Scientist: Which surface of the target does the binder cover?

Colleague: A mostly helical face of a Tox-MPTase4 domain-containing protein from Flavobacteriales, where hydrophobic and aromatic side chains lie among charged ones. All the structures and changes in binding here are computed, and none is measured.

Scientist: Here is the target sequence: MLLPKNSTEIVAFHKLAHVKHWKSIGKEAYKNISKLDREMNVWEQIFKNRDRWTKAELEDALRYINDIRTNPKYGFNELPLDIKL

And here is the starting design, an 84-residue minibinder: MDDDDEVEEAAVFVISYLVKNERGKRPIDPEELYQLLKRRFSEEVLERLLEVLEANDDPDDPEGLRAFIRIMREDVERRKARAQ

Backbone model:
Amino acid sequence: MLLPKNSTEIVAFHKLAHVKHWKSIGKEAYKNISKLDREMNVWEQIFKNRDRWTKAELEDALRYINDIRTNPKYGFNELPLDIKL
Amino acid sequence: MDDDDEVEEAAVFVISYLVKNERGKRPIDPEELYQLLKRRFSEEVLERLLEVLEANDDPDDPEGLRAFIRIMREDVERRKARAQ
């Protein structure tokens, strides 16, 4: 997630979303899922609440998850999400 | 309140502090933040919060948050060393 200077509301939401995901599935399950799984869950929470965010914020969040999905350095080898904002 | 709910509450506390300081244009004081958390939340709750934060560490996060996480980690390590 790109931060212009300091934490913003969507970045704060992103961090809290990780904690909510951990809480919802429990610590043992959370240990056994991938970085992609964790970040996909956060993307889903951001998108579910998409009316809170500007188009630019949603585009940044989409770029973030698509980098994780597609960039060879992560090794997940997924296609980018086909979502129009 | 179970431990998982309390971990979420601690996360909300941290995030609220960061947002408030950003809006007030004040530097984040990571040591102050950690001391405030220790007054309100148990050692076990804070260790669990640390696990979630470290699992999702991002080098692009604000330096204040990253410094705060380092302070938490160092304190956990000190406590474990004393327990031996």

Each design builds on the running best. Does V to I at position 52, in the binder's third helix, raise, lower or preserve predicted binding?

Colleague: It raises it, and this becomes the running best. Like valine, isoleucine rests against the target's H18, V19 and W22. Its extra carbon probably fills that largely hydrophobic patch more snugly.

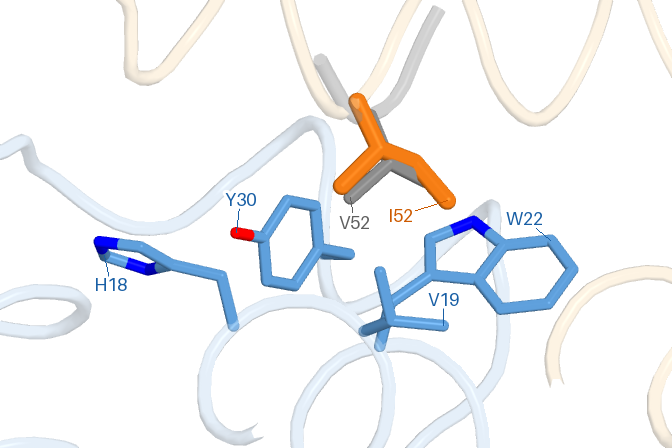
V to I at position 52 beside target H18, V19, W22 and Y30, with the old side chain gray, the new one orange and target residues blue. Here and below, any dashes link polar atoms that lie close in one sampled model; only those that persist from model to model count as bonds in the text.

Scientist: Is D to W at loop position 58 a predicted improvement over the running best?

Colleague: No, it's a large step backward. Aspartate hydrogen-bonds to the target's Y64, whereas tryptophan lies against H14 and Y64. The added contact doesn't pay off, perhaps because the loop accommodates such a bulky ring poorly.

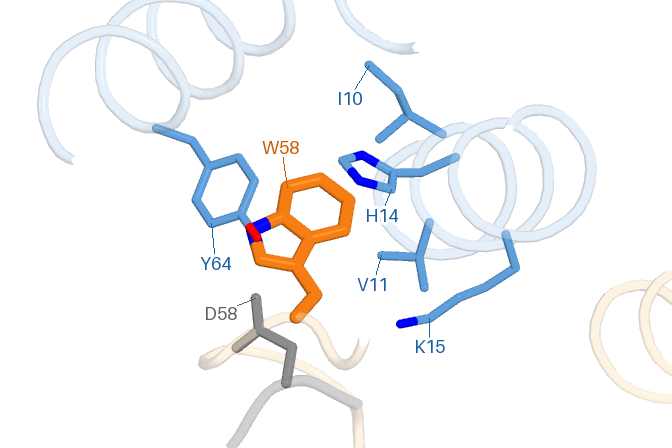
D to W at position 58, with target H14, K15 and Y64.

Scientist: Does E to N at position 8, in the first helix, reduce predicted binding?

Colleague: Yes, sharply. Glutamate lies along the target's K20 and K23 and forms a salt bridge with K23. With asparagine, no reliable bound arrangement emerges. A shorter, neutral side chain presumably cannot replace that charge pairing.

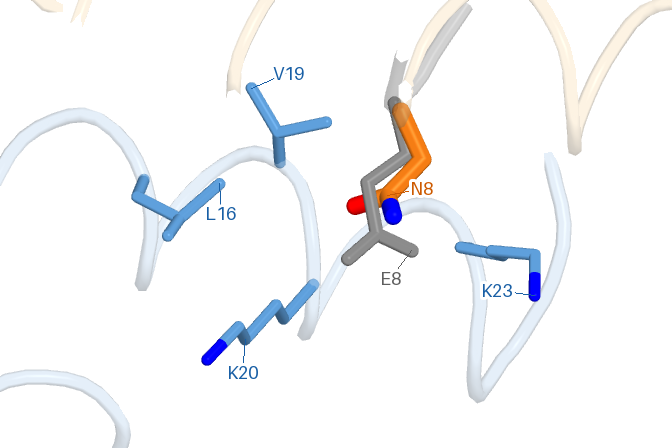
E to N at position 8, with target V19, K20 and K23.

Scientist: Is the interaction likely to be reinforced by E to K at the same position?

Colleague: No, it's likely undermined, and badly. The binder's placement is again uncertain. Lysine has the length that asparagine lacks, but it would bring a positive charge to the target's K20 and K23, where glutamate offers a negative one.

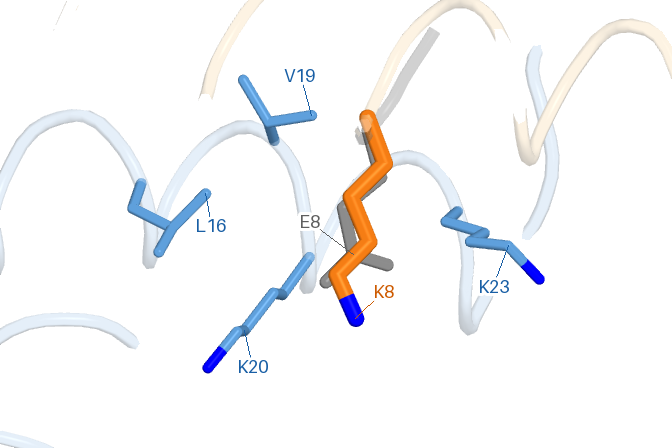
E to K at position 8, with target V19, K20 and K23.

Scientist: With N to Y at loop position 56, does predicted binding retain, exceed or fall short of the level of the running best?

Colleague: It falls far short. Asparagine hydrogen-bonds to the target's H18, Y30 and R38, and through a backbone interaction to K15. The tyrosine design has no convincing bound structure. A large ring probably can't reproduce the network around a compact amide, which both donates and accepts hydrogen bonds.

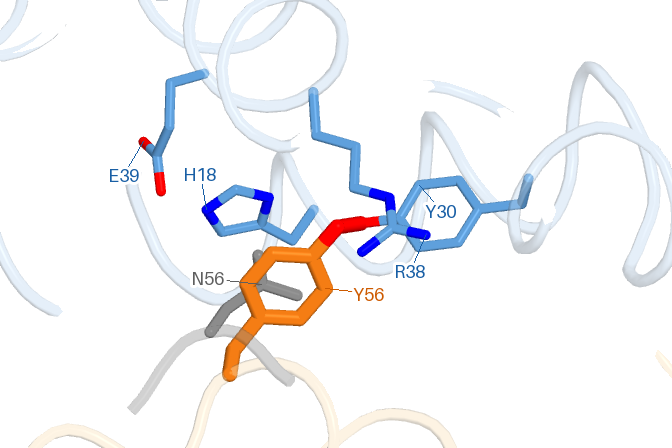
N to Y at position 56, with target H18, Y30, R38 and E39.

Scientist: What does V to I at position 7, in the first helix, do to predicted binding?

Colleague: It lowers it greatly. Both side chains sit against the target's W22, so the contacts don't explain the drop. Space may be tight here, although the same substitution helps at position 52.

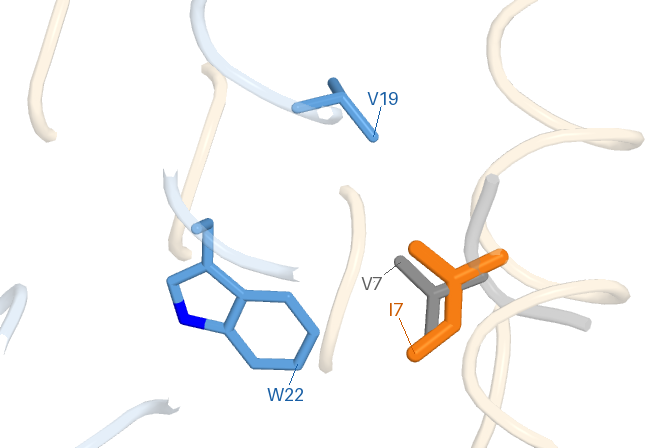
V to I at position 7, with target V19 and W22.

Scientist: Does E to R at position 8 improve on the running best?

Colleague: No, it's a big predicted setback, with no dependable docking in place of glutamate's salt bridge to the target's K23. Asparagine, lysine and arginine all remove the negative charge, which suggests that charge is what the target's lysines need.

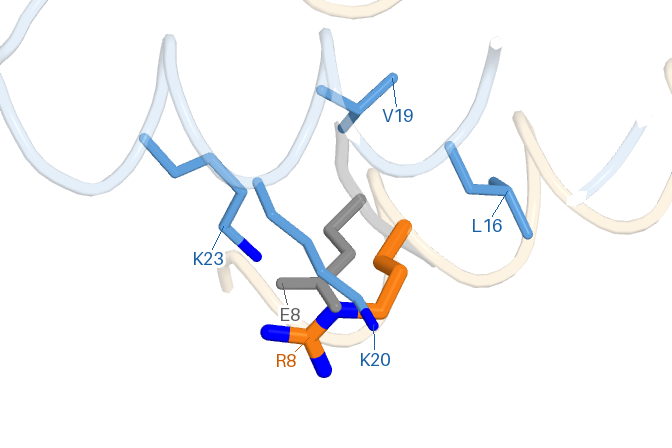
E to R at position 8, with target V19, K20 and K23.

Scientist: Is binding expected to weaken with P to V at loop position 62?

Colleague: Yes, it weakens. Proline only grazes the target's V11, and valine makes no lasting contact. So little is lost directly that proline's real job may be to restrain the loop's backbone.

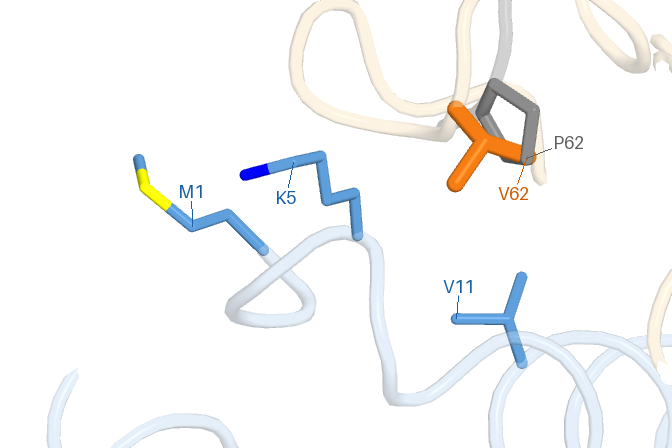
P to V at position 62, with target M1, K5 and V11.

Scientist: Is A to F at position 11, in the first helix, likely to strengthen the interaction?

Colleague: No, it's predicted to weaken it severely. Alanine's methyl group sits against the target's V19, and with phenylalanine the binder finds no clear placement. The helices probably approach too closely to admit a ring.

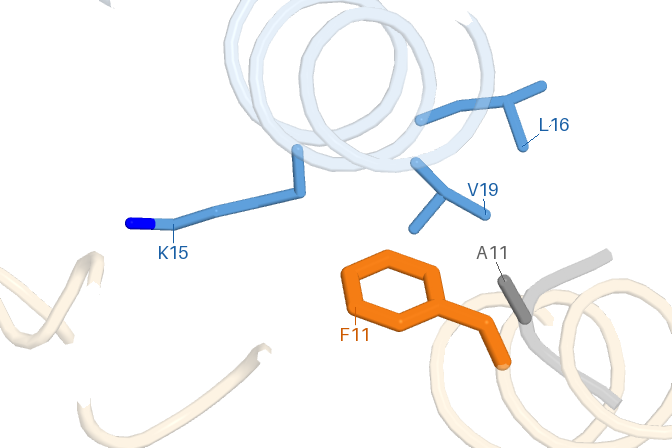
A to F at position 11, with target K15, L16 and V19.

Scientist: How does D to N at loop position 60 compare with the running best?

Colleague: It exceeds it in predicted binding and is carried forward. Neither residue holds a steady contact with the target, and the binder's D58 loses its hydrogen bond to the target's Y64, so the contacts leave the gain unexplained. Removing a charge from this acidic loop may ease repulsion.

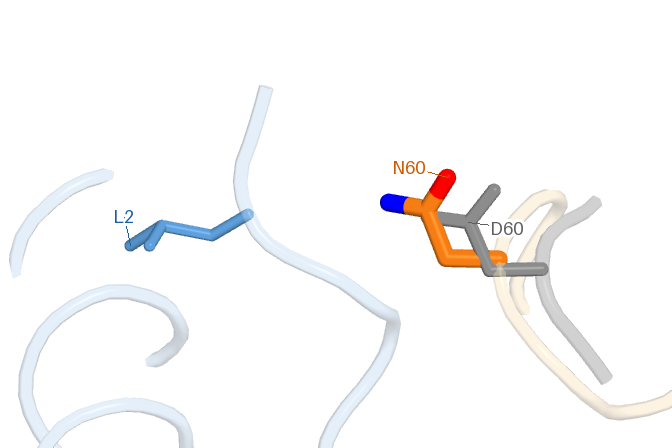
D to N at position 60, with target L2.

Scientist: Does L to A at position 18, in the first helix, raise, lower or preserve modelled binding?

Colleague: It lowers it. Both residues just brush the target's T8, so the contact list offers no clear cause. The larger hydrophobic side chain may support the binder's own packing.

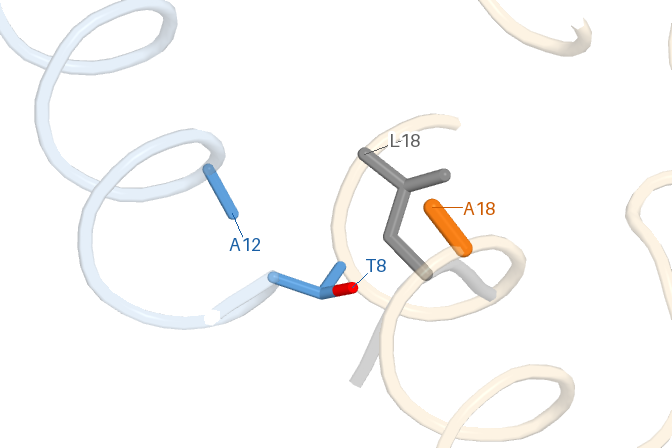
L to A at position 18, with target T8 and A12.

Scientist: Is D to K at position 4, near the start of that helix, an improvement?

Colleague: No, it's predicted to be on par, so the running best stays. Lysine keeps aspartate's contact with the target's W22 and also reaches K23, while the binder's E22 gains a hydrogen bond to the target's T8. Charge seems much less important here than at position 8.

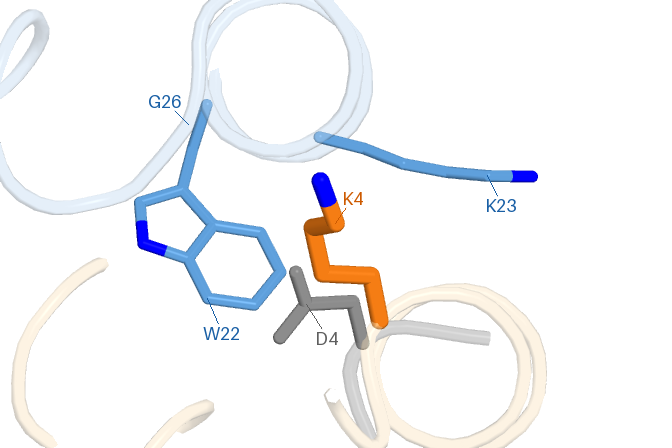
D to K at position 4, with target W22, K23 and G26.

Scientist: Does L to M at position 18 reduce predicted binding?

Colleague: No, binding holds, though the substitution isn't kept. Methionine settles against the target's T8, which leucine only skims, and the hydrogen bond from binder E22 to T8 appears again. Given the alanine result, hydrophobic bulk seems to matter more here than closer contact.

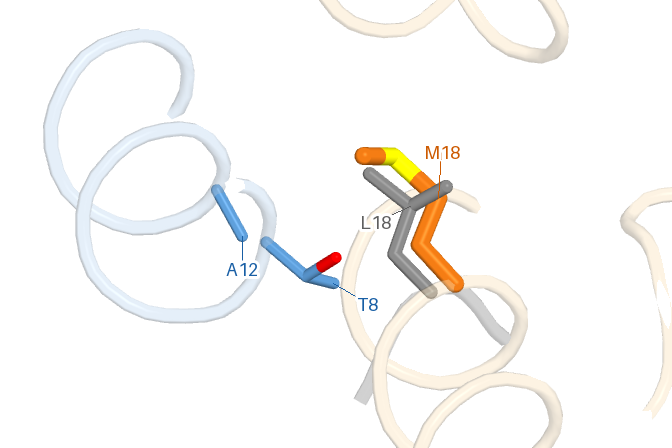
L to M at position 18, with target T8 and A12.

Scientist: Is V to A at the binder's position 19, also in the first helix, likely to reinforce the interaction?

Colleague: No, it likely undermines it. Valine lightly touches the target's T8, E9 and A12, and alanine loses those contacts. Even this light coverage appears useful, and binder E22 gaining its hydrogen bond to T8 doesn't compensate.

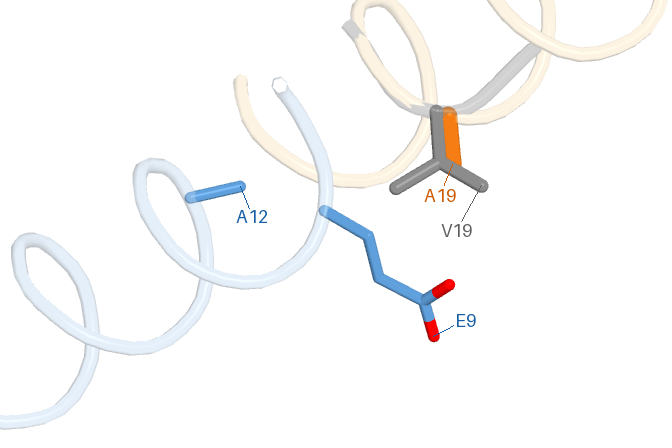
V to A at position 19, with target E9 and A12.

Scientist: One design combines F to I at position 13, L to V at position 37, E to L at position 54 and D to H at position 58. Does it match, exceed or fall short of the running best?

Colleague: It exceeds it in the predictions, and all four are carried forward. Positions 13, 37 and 54, in the first, second and third helices, have no steady target contact before or after. H58 lies against the target's H14 and Y64, whereas aspartate only skims K15 and Y64. Tryptophan reaches the same partners as histidine, so the smaller ring may fit better.

Elsewhere, binder E8, I15 and V19 gain contact with target V19, K15 and V11 respectively, while binder E22 leaves T8. No single substitution can take the credit.

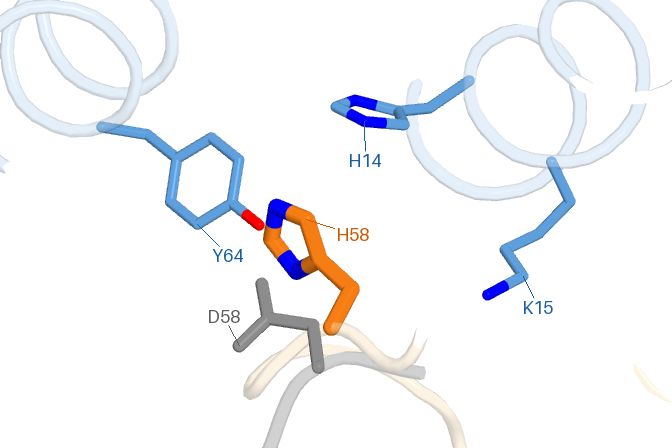
D to H at position 58, with target H14, K15 and Y64.

Scientist: Which way does A to L at position 55, at the end of the third helix, move predicted binding?

Colleague: It preserves it, and alanine stays. The backbone hydrogen bond to the target's R38 survives, as one would expect of a bond that needs no side chain. Leucine adds packing against Y30 and R38 without evident benefit.

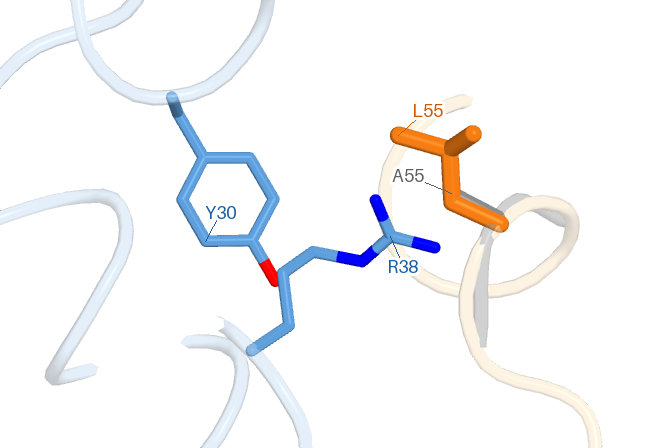
A to L at position 55, with target Y30 and R38.

Scientist: Is R to N at position 48, in the third helix, a step forward?

Colleague: No, predicted binding is about level, so it isn't adopted. Both residues touch the target's W22. Arginine puts a positive charge near the target's K27, while asparagine hydrogen-bonds to it. However, binder H58 loses its packing on H14, and P59 on Y64, which may offset that relief.

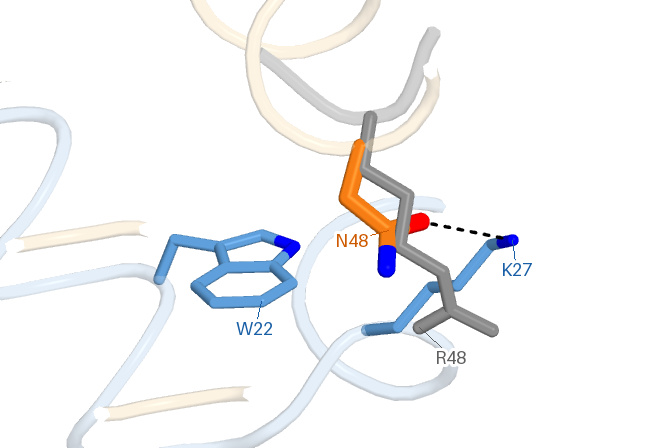
R to N at position 48, with target W22 and K27.

Scientist: On the current running best, does A to F at position 11 reduce predicted binding?

Colleague: Yes, steeply again. Alanine's contact with the target's V19 gives way to a complex too uncertain to interpret. The substitutions adopted in between apparently make no room for a ring.

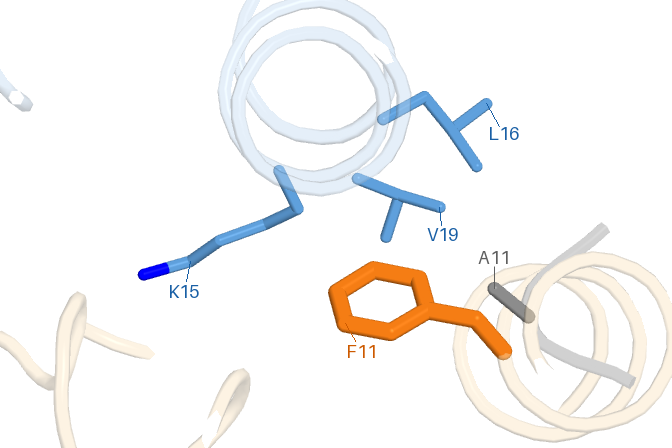
A to F at position 11, with target K15, L16 and V19.

Scientist: Take D to P at position 4, V to M at position 7, I to Y at position 15 and I to L at position 52 together. Are they likely to reinforce the interaction?

Colleague: No, they likely undermine it heavily, leaving no trustworthy bound structure. Beforehand, binder D4 and V7 touch the target's W22, I15 covers A12, K15 and L16, and I52 covers H18, V19 and W22. Reshaping so much packing at once may spoil the fit, but the blame can't be assigned to one substitution.

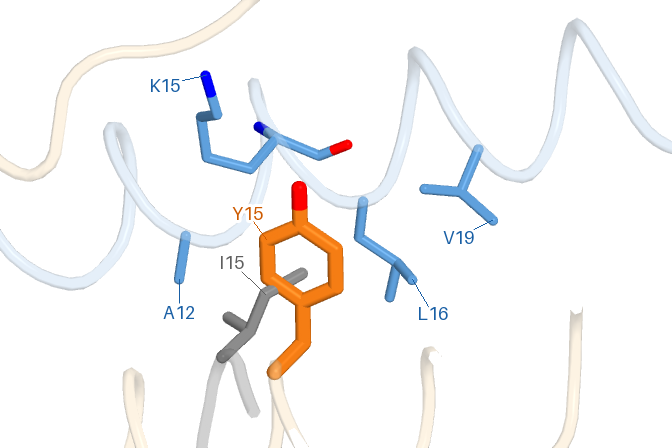
I to Y at position 15, laid onto the earlier design's pose, with target A12, K15, L16 and V19.

Scientist: So which design is best overall?

Colleague: The one with I13, V37, I52, L54, H58 and N60. It is predicted to bind far better than the start, with a confidently modelled interface. In that complex, binder N60 also hydrogen-bonds to the target's D60.

Its sequence is: MDDDDEVEEAAVIVISYLVKNERGKRPIDPEELYQLVKRRFSEEVLERLLEILLANDHPNDPEGLRAFIRIMREDVERRKARAQ

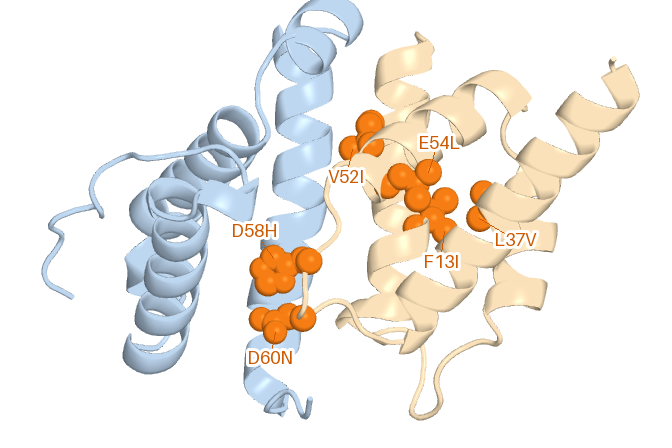
The whole final complex, with the target pale blue, the binder pale orange and side chains that differ from the start as orange spheres.

Scientist: What does this target want from a binder?

Colleague: The predictions favor closely fitted hydrophobic side chains over the target's A12, L16, V19 and W22. On the binder, that means valine at 7, a small alanine at 11 and isoleucine at 52, alongside V12, I15 and V19.

Around that core, they favor glutamate at 8, paired with the target's K20 and K23, and asparagine at 56 for hydrogen bonds to H18, Y30 and R38. Binder D5 and D61 add salt bridges to K23 and K15, though neither is varied. The preferred loop has proline at 62, asparagine at 60 and histidine at 58, the histidine supported only as part of a group. Positions 4, 48 and 55 tolerate the individual substitutions tried, without gain.

They disfavor losing the negative charge at 8, enlarging 7, putting large aromatics at 11, 56 or 58, and trimming 18 or 19 to alanine.